Q: The target is a bacterial DUF5659 domain-containing protein: MKKPLAFHDIYCVAFADLKGIPIKLTREGNRVIFLLPDEPNTYRVLGEFNNNPSLPLLDFVTHLKKIRAQMIALRG

The starting design is a nanobody: QVQLVESGGGLVQAGGSLRLSCAASGFTISNYFAYWYRQAPGKEREWVAAITPSDDRTRYADSVKGRFTISRDNAKNTVYLQMNSLKPEDTAVYYCNVFNRRSLYGEDNYWGQGTQVTVSA

Predicted complex (target, then binder):
């Protein structure tokens, strides 16, 4: 099992979620970190985000709200 | 001040090799993801290769896998793209991009100016 990629950035993670990348959340001290699989598709999707893509705005907002809710639930 | 400077592009015959460099100043490049992109005329910019912060895991687009190698030299604060077995379809402007896992949209996301690679038949 490959070591996952770890992110603090909820925005790139929400985009990844919209694109179908599996997202796992875990606690690291007082912070939540986002874990993405270390696979070629993950890197391609992150590259897409980083290239300032066009996308359906409200779909992105929906995924952002979902990830934020999961993050808040995990913090407790 | 932060700078990201690319070099090493040029004209090369098909089957040849080039090494691109992406030198950073004003920050420690090992703390960042480093990506290479390329953009051919009239095409969208596409991802080519990536290297992770600190532990140097690497991934490649299918079109370059086995021919290109991304690497990092922390002593020189520089990321490289070794391009072997070059083909005319590799002709493009190559861009270096670095970003950290805290923010991809802010001041911690830097781009180089691009360097032209031309592969003649």
């Amino acid at each position: 099992m490959k070591k996952p990629l770890a992110f603090h950035d909820i925005y790139c993670v929400a985009f990844a979620d919209l694109k179908g990348i599996p997202i796992k959340l875990t606690r690291e001290g007082n912070r939540v970190i986002f874990l993405l699989p270390d696979e070629p598709n993950t890197y391609r999707v992150l590259g897409e985000f980083n290239n300032n893509p066009s996308l359906p705005l409200l779909d992105f907002v929906t995924h952002l709200k979902k990830i934020r809710a999961q993050m808040i639930a995990l913090r407790g | 001040q932060v700078q990201l400077v690319e070099s090493g592009g040029g004209l090369v015959q098909a089957g040849g090799s080039l090494r691109l460099s992406c030198a950073a100043s004003g920050f420690t490049i090992s703390n960042y993801f480093a990506y290479w992109y390329r953009q051919a005329p009239g095409k969208e910019r596409e991802w080519v290769a990536a290297i992770t912060p600190s532990d140097d895991r690497t991934r490649y687009a299918d079109s370059v896998k086995g021919r290109f190698t991304i690497s990092r030299d922390n002593a020189k604060n520089t990321v490289y793209l070794q391009m072997n077995s070059l083909k005319p379809e590799d002709t493009a402007v190559y861009y270096c991009n670095v970003f950290n896992r805290r923010s991809l949209y802010g001041e911690d996301n830097y781009w180089g100016q691009g360097t032209q690679v031309t592969v003649s038949a």

How does it sit on the target?

A: With each chain numbered sequentially, CDR1 lies against target Phe7, Tyr43, Leu46 and Gly47, with framework residues alongside. CDR2 reaches target Lys3, Asp38 and Tyr43, while CDR3 spans from around target His8 to Asn50. All structures and binding changes here are computed predictions, not measurements.

Q: The first step is R57D with R59M in CDR2. Both arginines form salt bridges with target Asp38, and Arg57 hydrogen-bonds to the target's Lys3 backbone. Can the pair be regarded as beneficial?

A: No, it is predicted to be strongly detrimental. No reliable pose emerges. Removing both positive charges and placing an acid near target Asp38 probably turns attraction into repulsion.

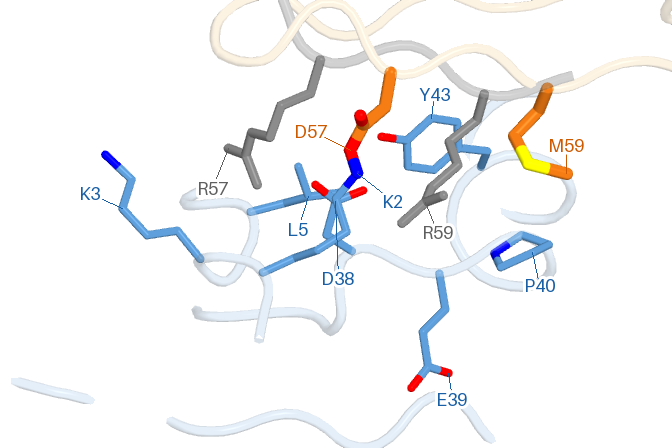
R57D and R59M near target Lys3, Asp38 and Tyr43, with old side chains gray, new ones orange and target residues blue. In every panel, a dashed line is a polar contact in that particular model; only those that persist from model to model count as bonds in the text.

Q: Binder Ala50 rests on target Tyr43, Arg59 pairs with target Asp38, and CDR3's Leu104 contacts target Asp9, Cys12 and Phe49. Evaluate A50D, R59N and L104Y: better binder, worse or equivalent?

A: A far worse binder, by prediction, with no dependable placement. Pressing aspartate's charge against an aromatic ring may be costly, but the three effects cannot be separated.

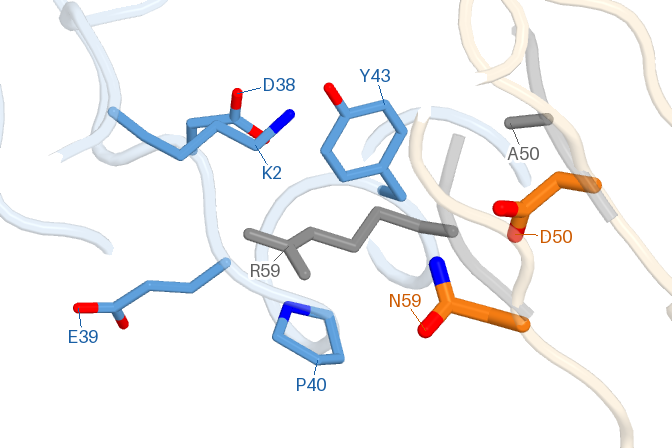
A50D and R59N beside target Asp38, Pro40 and Tyr43.

Q: CDR2's Asp55 grazes target Lys3, and CDR3's Phe99 lies against target Asn50. I only have budget for improvements. Does D55W with F99I qualify?

A: It doesn't; predicted binding drops sharply, and the pose becomes uncertain. Losing either an acid near the lysine or a broad ring against the asparagine could contribute.

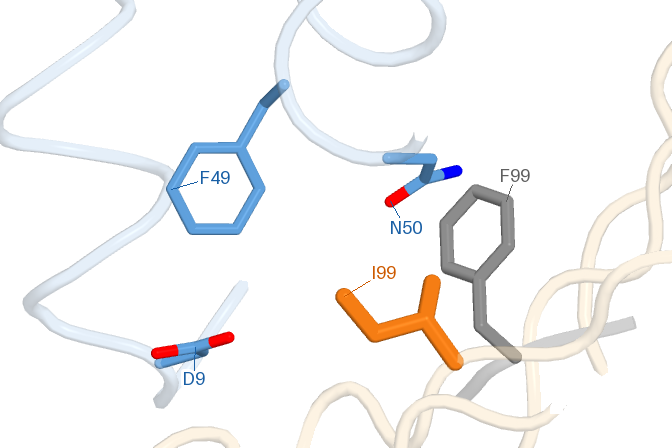
F99I near target Asp9, Phe49 and Asn50.

Q: CDR1's Tyr35 hydrogen-bonds to the target's Tyr43 backbone and nestles against that helix, while CDR3's Tyr105 skims target Asp9. Does the variant with Y35R and Y105R hold on as well as before?

A: No, it is expected to hold on much less well, and its contacts are unresolved. A flexible, charged arginine is probably a poor substitute for a ring lying on the helix, though Y105R may share the blame.

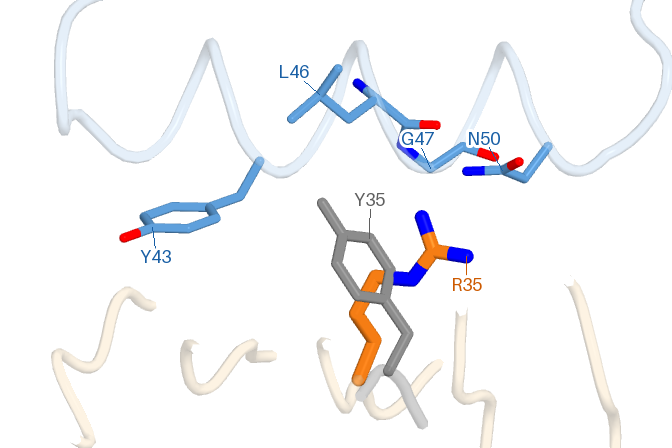
Y35R beside target Tyr43, Leu46, Gly47 and Asn50.

Q: CDR1's Phe33 meets target Phe7, CDR2's Thr52 meets target Tyr43, and Asp55 just reaches target Lys3. Are F33L, T52S and D55S beneficial together?

A: No, they are detrimental in the prediction. Leu33 still touches target Phe7, but neither serine keeps a steady contact. Binder Tyr35 and Asn109 lose hydrogen bonds, despite extra packing by binder Asn97 and Phe99. The smaller side chains may let the interface settle less favorably.

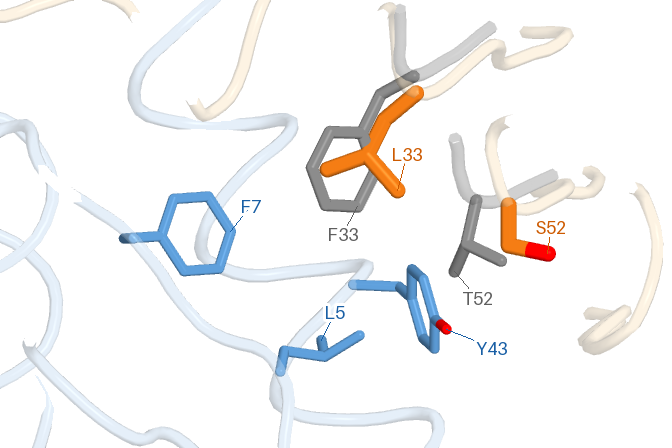
F33L and T52S near target Leu5, Phe7 and Tyr43.

Q: In CDR3, Phe99 leans on target Asn50 and Ser103 brushes target Asp9. Is F99I with S103D better, worse or equivalent?

A: Worse, as modelled. Both new residues keep those contacts, but binder Tyr35 leaves target Leu46, and binder Asn109 moves its hydrogen bond to the target's Asn50 backbone. Both Ile99 variants fare poorly, suggesting a preference for a ring, although an acid near target Asp9 could also hurt.

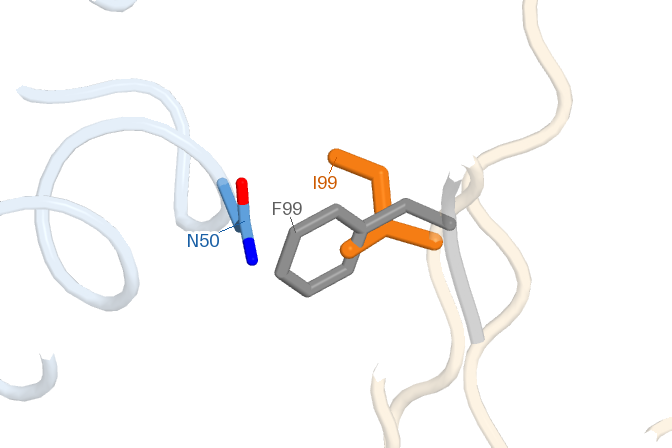
F99I beside target Asn50.

Q: Binder Ala50 touches target Tyr43. CDR3's Arg101 lies along target Ala6, Phe7 and His8, bonding backbone to backbone with the histidine. Does A50S with R101E qualify for my budget?

A: It qualifies; predicted binding goes up, making this the incumbent, the design that subsequent mutations build on. Ser50 still touches target Tyr43, and Glu101 keeps the backbone bond and contact with target Phe7 and His8. Framework Trp47 gains target Pro40, while framework Tyr37 loses a hydrogen bond. Glutamate may suit the histidine's surroundings better, but the contacts offer no clear explanation.

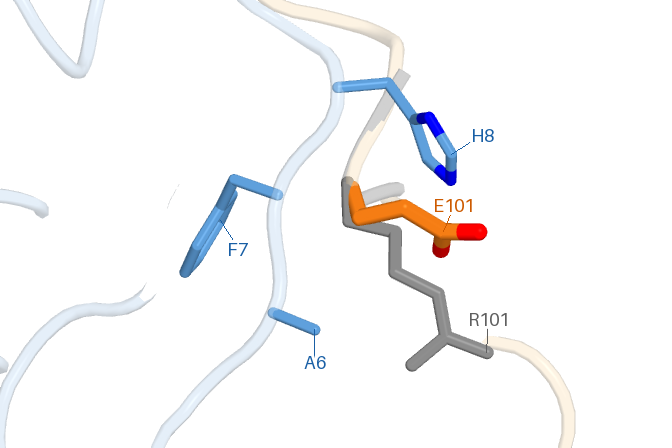
R101E alongside target Ala6, Phe7 and His8.

Q: In the incumbent, Asp55 forms a salt bridge with target Lys3, and CDR3's Asn97 hydrogen-bonds to target Asn50. With D55Q and N97H, does it hold on as well?

A: No, its computed hold is far weaker, with no trustworthy pose. Glutamine cannot make the salt bridge, and the bulkier histidine may not fit the hydrogen bond's geometry.

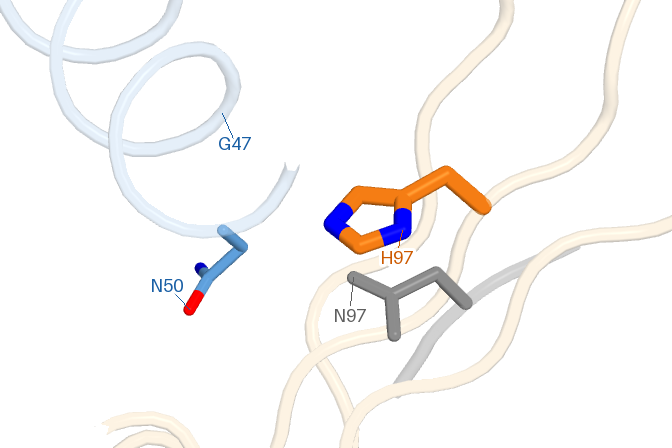
N97H near target Gly47 and Asn50.

Q: Binder Tyr35 still bonds to the target's Tyr43 backbone and touches its Gly47, while binder Leu104 rests on target Phe49. Would Y35L with L104I benefit engagement?

A: No, the predicted effect is detrimental. Leu35 touches target Tyr43 but has no hydroxyl for the bond, which binder Tyr37 picks up. Ile104 only skims target His8 through Tyr11, and several other contacts rearrange. The altered shapes probably fit this surface less closely.

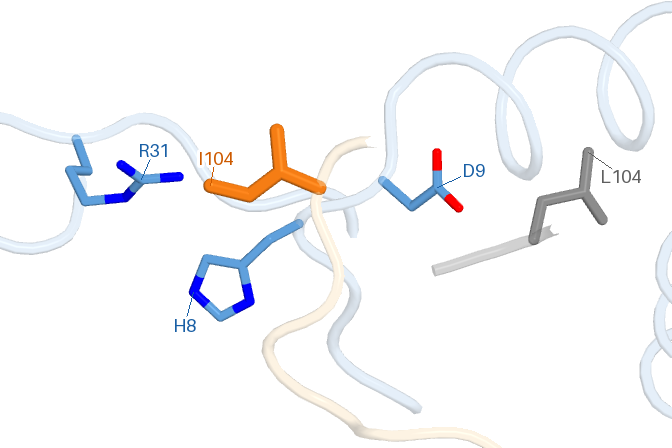
L104I near target His8, Asp9 and Arg31, with the old binder laid onto the new pose.

Q: Binder Glu101 lies against target Phe7 and His8, whereas Tyr105 has no lasting contact. How do E101G and Y105F rate: better, worse or equivalent?

A: Far worse, by prediction. Gly101 loses the packing, and its backbone bond moves from target His8 to Asp9. Phe105 stays unengaged, so the likelier cause is glycine's missing side chain and added flexibility.

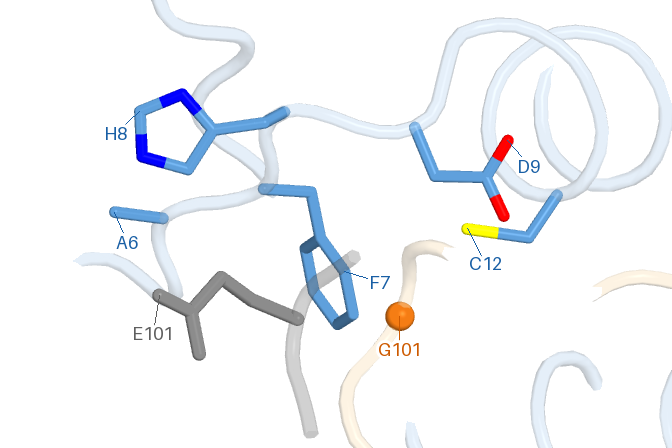
E101G near target Phe7, His8 and Asp9.

Q: Binder Arg57 and Arg59 still pair with target Asp38 and hydrogen-bond to the target backbone. Does R57Y with R59F earn a place in my budget?

A: It doesn't; expected binding falls steeply, and no convincing pose appears. The rings leave target Asp38 without either positive partner, which suggests that bulk cannot replace charge here.

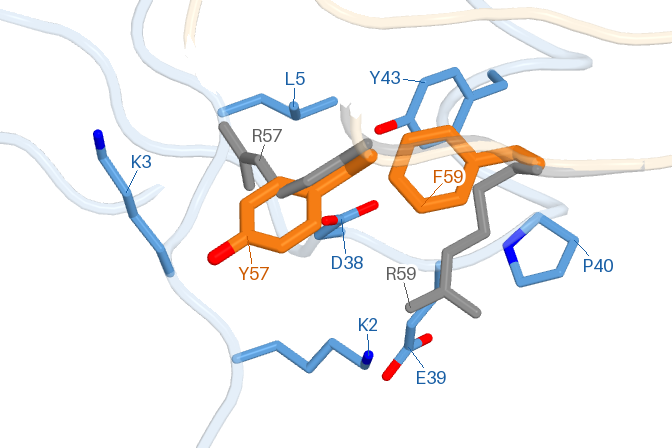
R57Y and R59F near target Lys3, Asp38 and Tyr43, with the variant laid onto the earlier design's pose.

Q: Binder Arg57 links target Lys3 and Asp38, and Ser103 lightly touches target Asp9. Does the variant with R57E and S103H keep its hold?

A: No, it is modelled to hold on far less well and cannot be placed reliably. Glutamate plausibly repels target Asp38. Keeping binder Arg59 is no rescue, though S103H may also contribute.

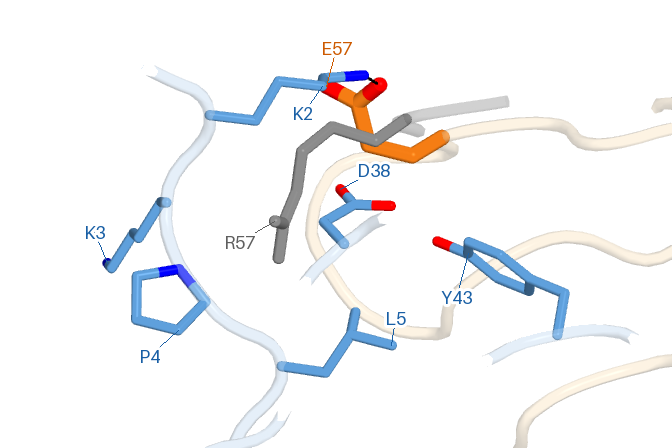
R57E near target Lys3, Pro4, Leu5 and Asp38.

Q: Binder Phe33 sits against target Phe7, and Tyr105 has no steady partner. Can F33S with Y105L be considered beneficial?

A: No, it is computed to be severely detrimental, leaving the pose undetermined. Serine is probably too small to cover target Phe7, although that mutation is not tested alone.

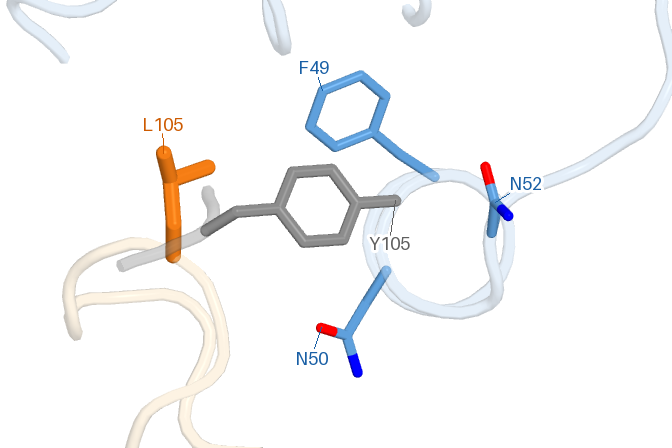
Y105L with target Phe49, Asn50 and Asn52.

Q: CDR2's Ser54 makes no stable contact, and binder Phe99 rests on target Asn50. Evaluate S54E with F99W: better, worse or equivalent?

A: A better predicted binder, so both mutations join the incumbent. Trp99 keeps target Asn50 and also reaches target Phe7 and Leu46, while Glu54 has no steady partner. The larger ring likely helps by bridging the target's strand and helix, though a longer-range charge effect from Glu54 remains possible.

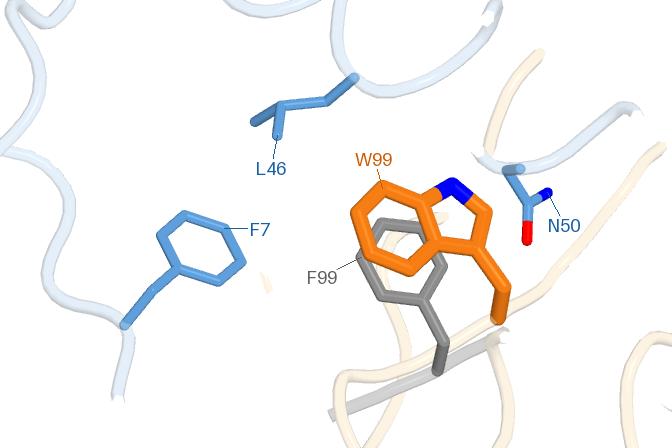
F99W among target Phe7, Leu46 and Asn50.

Q: Trp99 now has those contacts, and binder Thr52 touches target Tyr43. Does T52S with W99F qualify as an improvement?

A: It doesn't; predicted binding plunges, and no clear pose remains. Both mutations trim side chains that touch the target. Each new residue allows a pose in earlier designs, so the combined loss of packing in this background may be responsible.

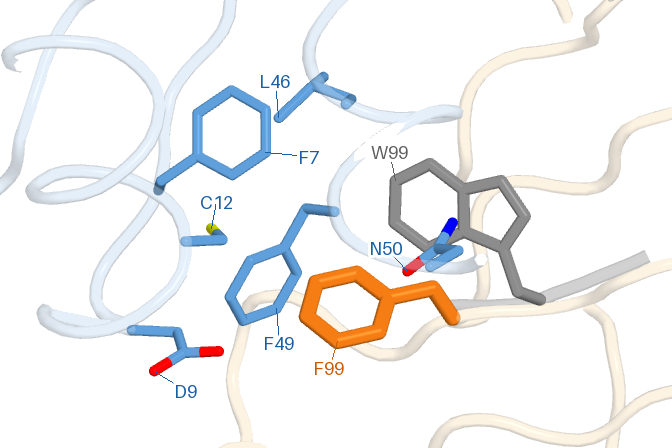
W99F among target Phe7, Cys12, Leu46 and Asn50.

Q: Binder Phe33 touches target Phe7. Arg59 pairs with target Asp38 and lies along its Glu39, Pro40 and Tyr43, while CDR3's Gly106 has no regular contact. With F33H, R59G and G106K, does the nanobody hold on as well?

A: Yes, and even better in the prediction, so this becomes the incumbent. His33 keeps target Phe7, Gly59 only grazes target Tyr43, and Lys106 finds no steady partner. The pose shifts: binder Tyr35 leaves target Tyr43 for Asn50, and binder Tyr37 trades a hydrogen bond to target Asn51 for packing against that residue and Gly47. Removing the long arginine may let the nanobody resettle along the helix, but no single mutation can take the credit.

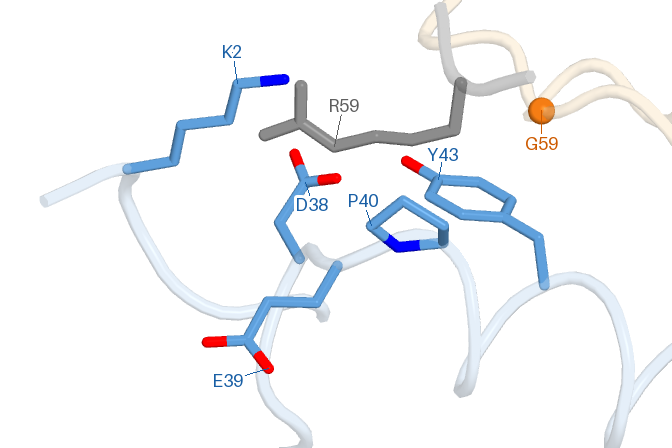
R59G near target Asp38, Glu39, Pro40 and Tyr43.

Q: Which design is best overall?

A: The one carrying F33H, A50S, S54E, R59G, F99W, R101E and G106K. It is predicted to bind far better than the start, with a confidently modelled interface: QVQLVESGGGLVQAGGSLRLSCAASGFTISNYHAYWYRQAPGKEREWVASITPEDDRTGYADSVKGRFTISRDNAKNTVYLQMNSLKPEDTAVYYCNVWNERSLYKEDNYWGQGTQVTVSA

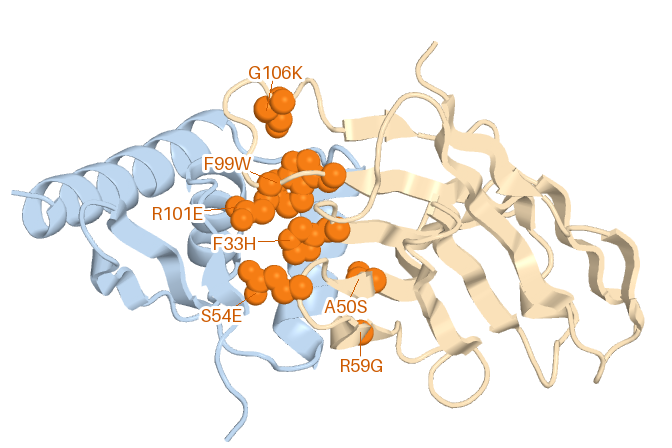
The whole final complex, with the target pale blue, the binder pale orange and side chains that differ from the start as orange spheres.

Q: What does this target want from a binder?

A: The predictions favor a large aromatic at binder position 99, where tryptophan finally contacts target Asp9, Cys12, Phe49 and Asn50, and a ring at 33 against target Phe7. They favor Glu101 for packing and hydrogen bonding around target His8, with binder Arg102 alongside. Binder Arg57 supplies a positive partner for target Asp38 and bonds to the target backbone at Lys3 and Pro4.

Along the target helix from Tyr43 to Asn51, the favored binder presents aromatic Tyr35, Tyr37 and Trp47, with its Asn97 and Arg45 adding hydrogen bonds.

Because the mutations come in groups, individual preferences remain inferences. Still, the predictions argue against acids at binder positions 50 and 57, isoleucine at 99, glycine at 101, and losing the rings at 33 or 35. Binder Arg59 can go in a suitable combination, but every variant that gives up Arg57 is predicted to bind far worse.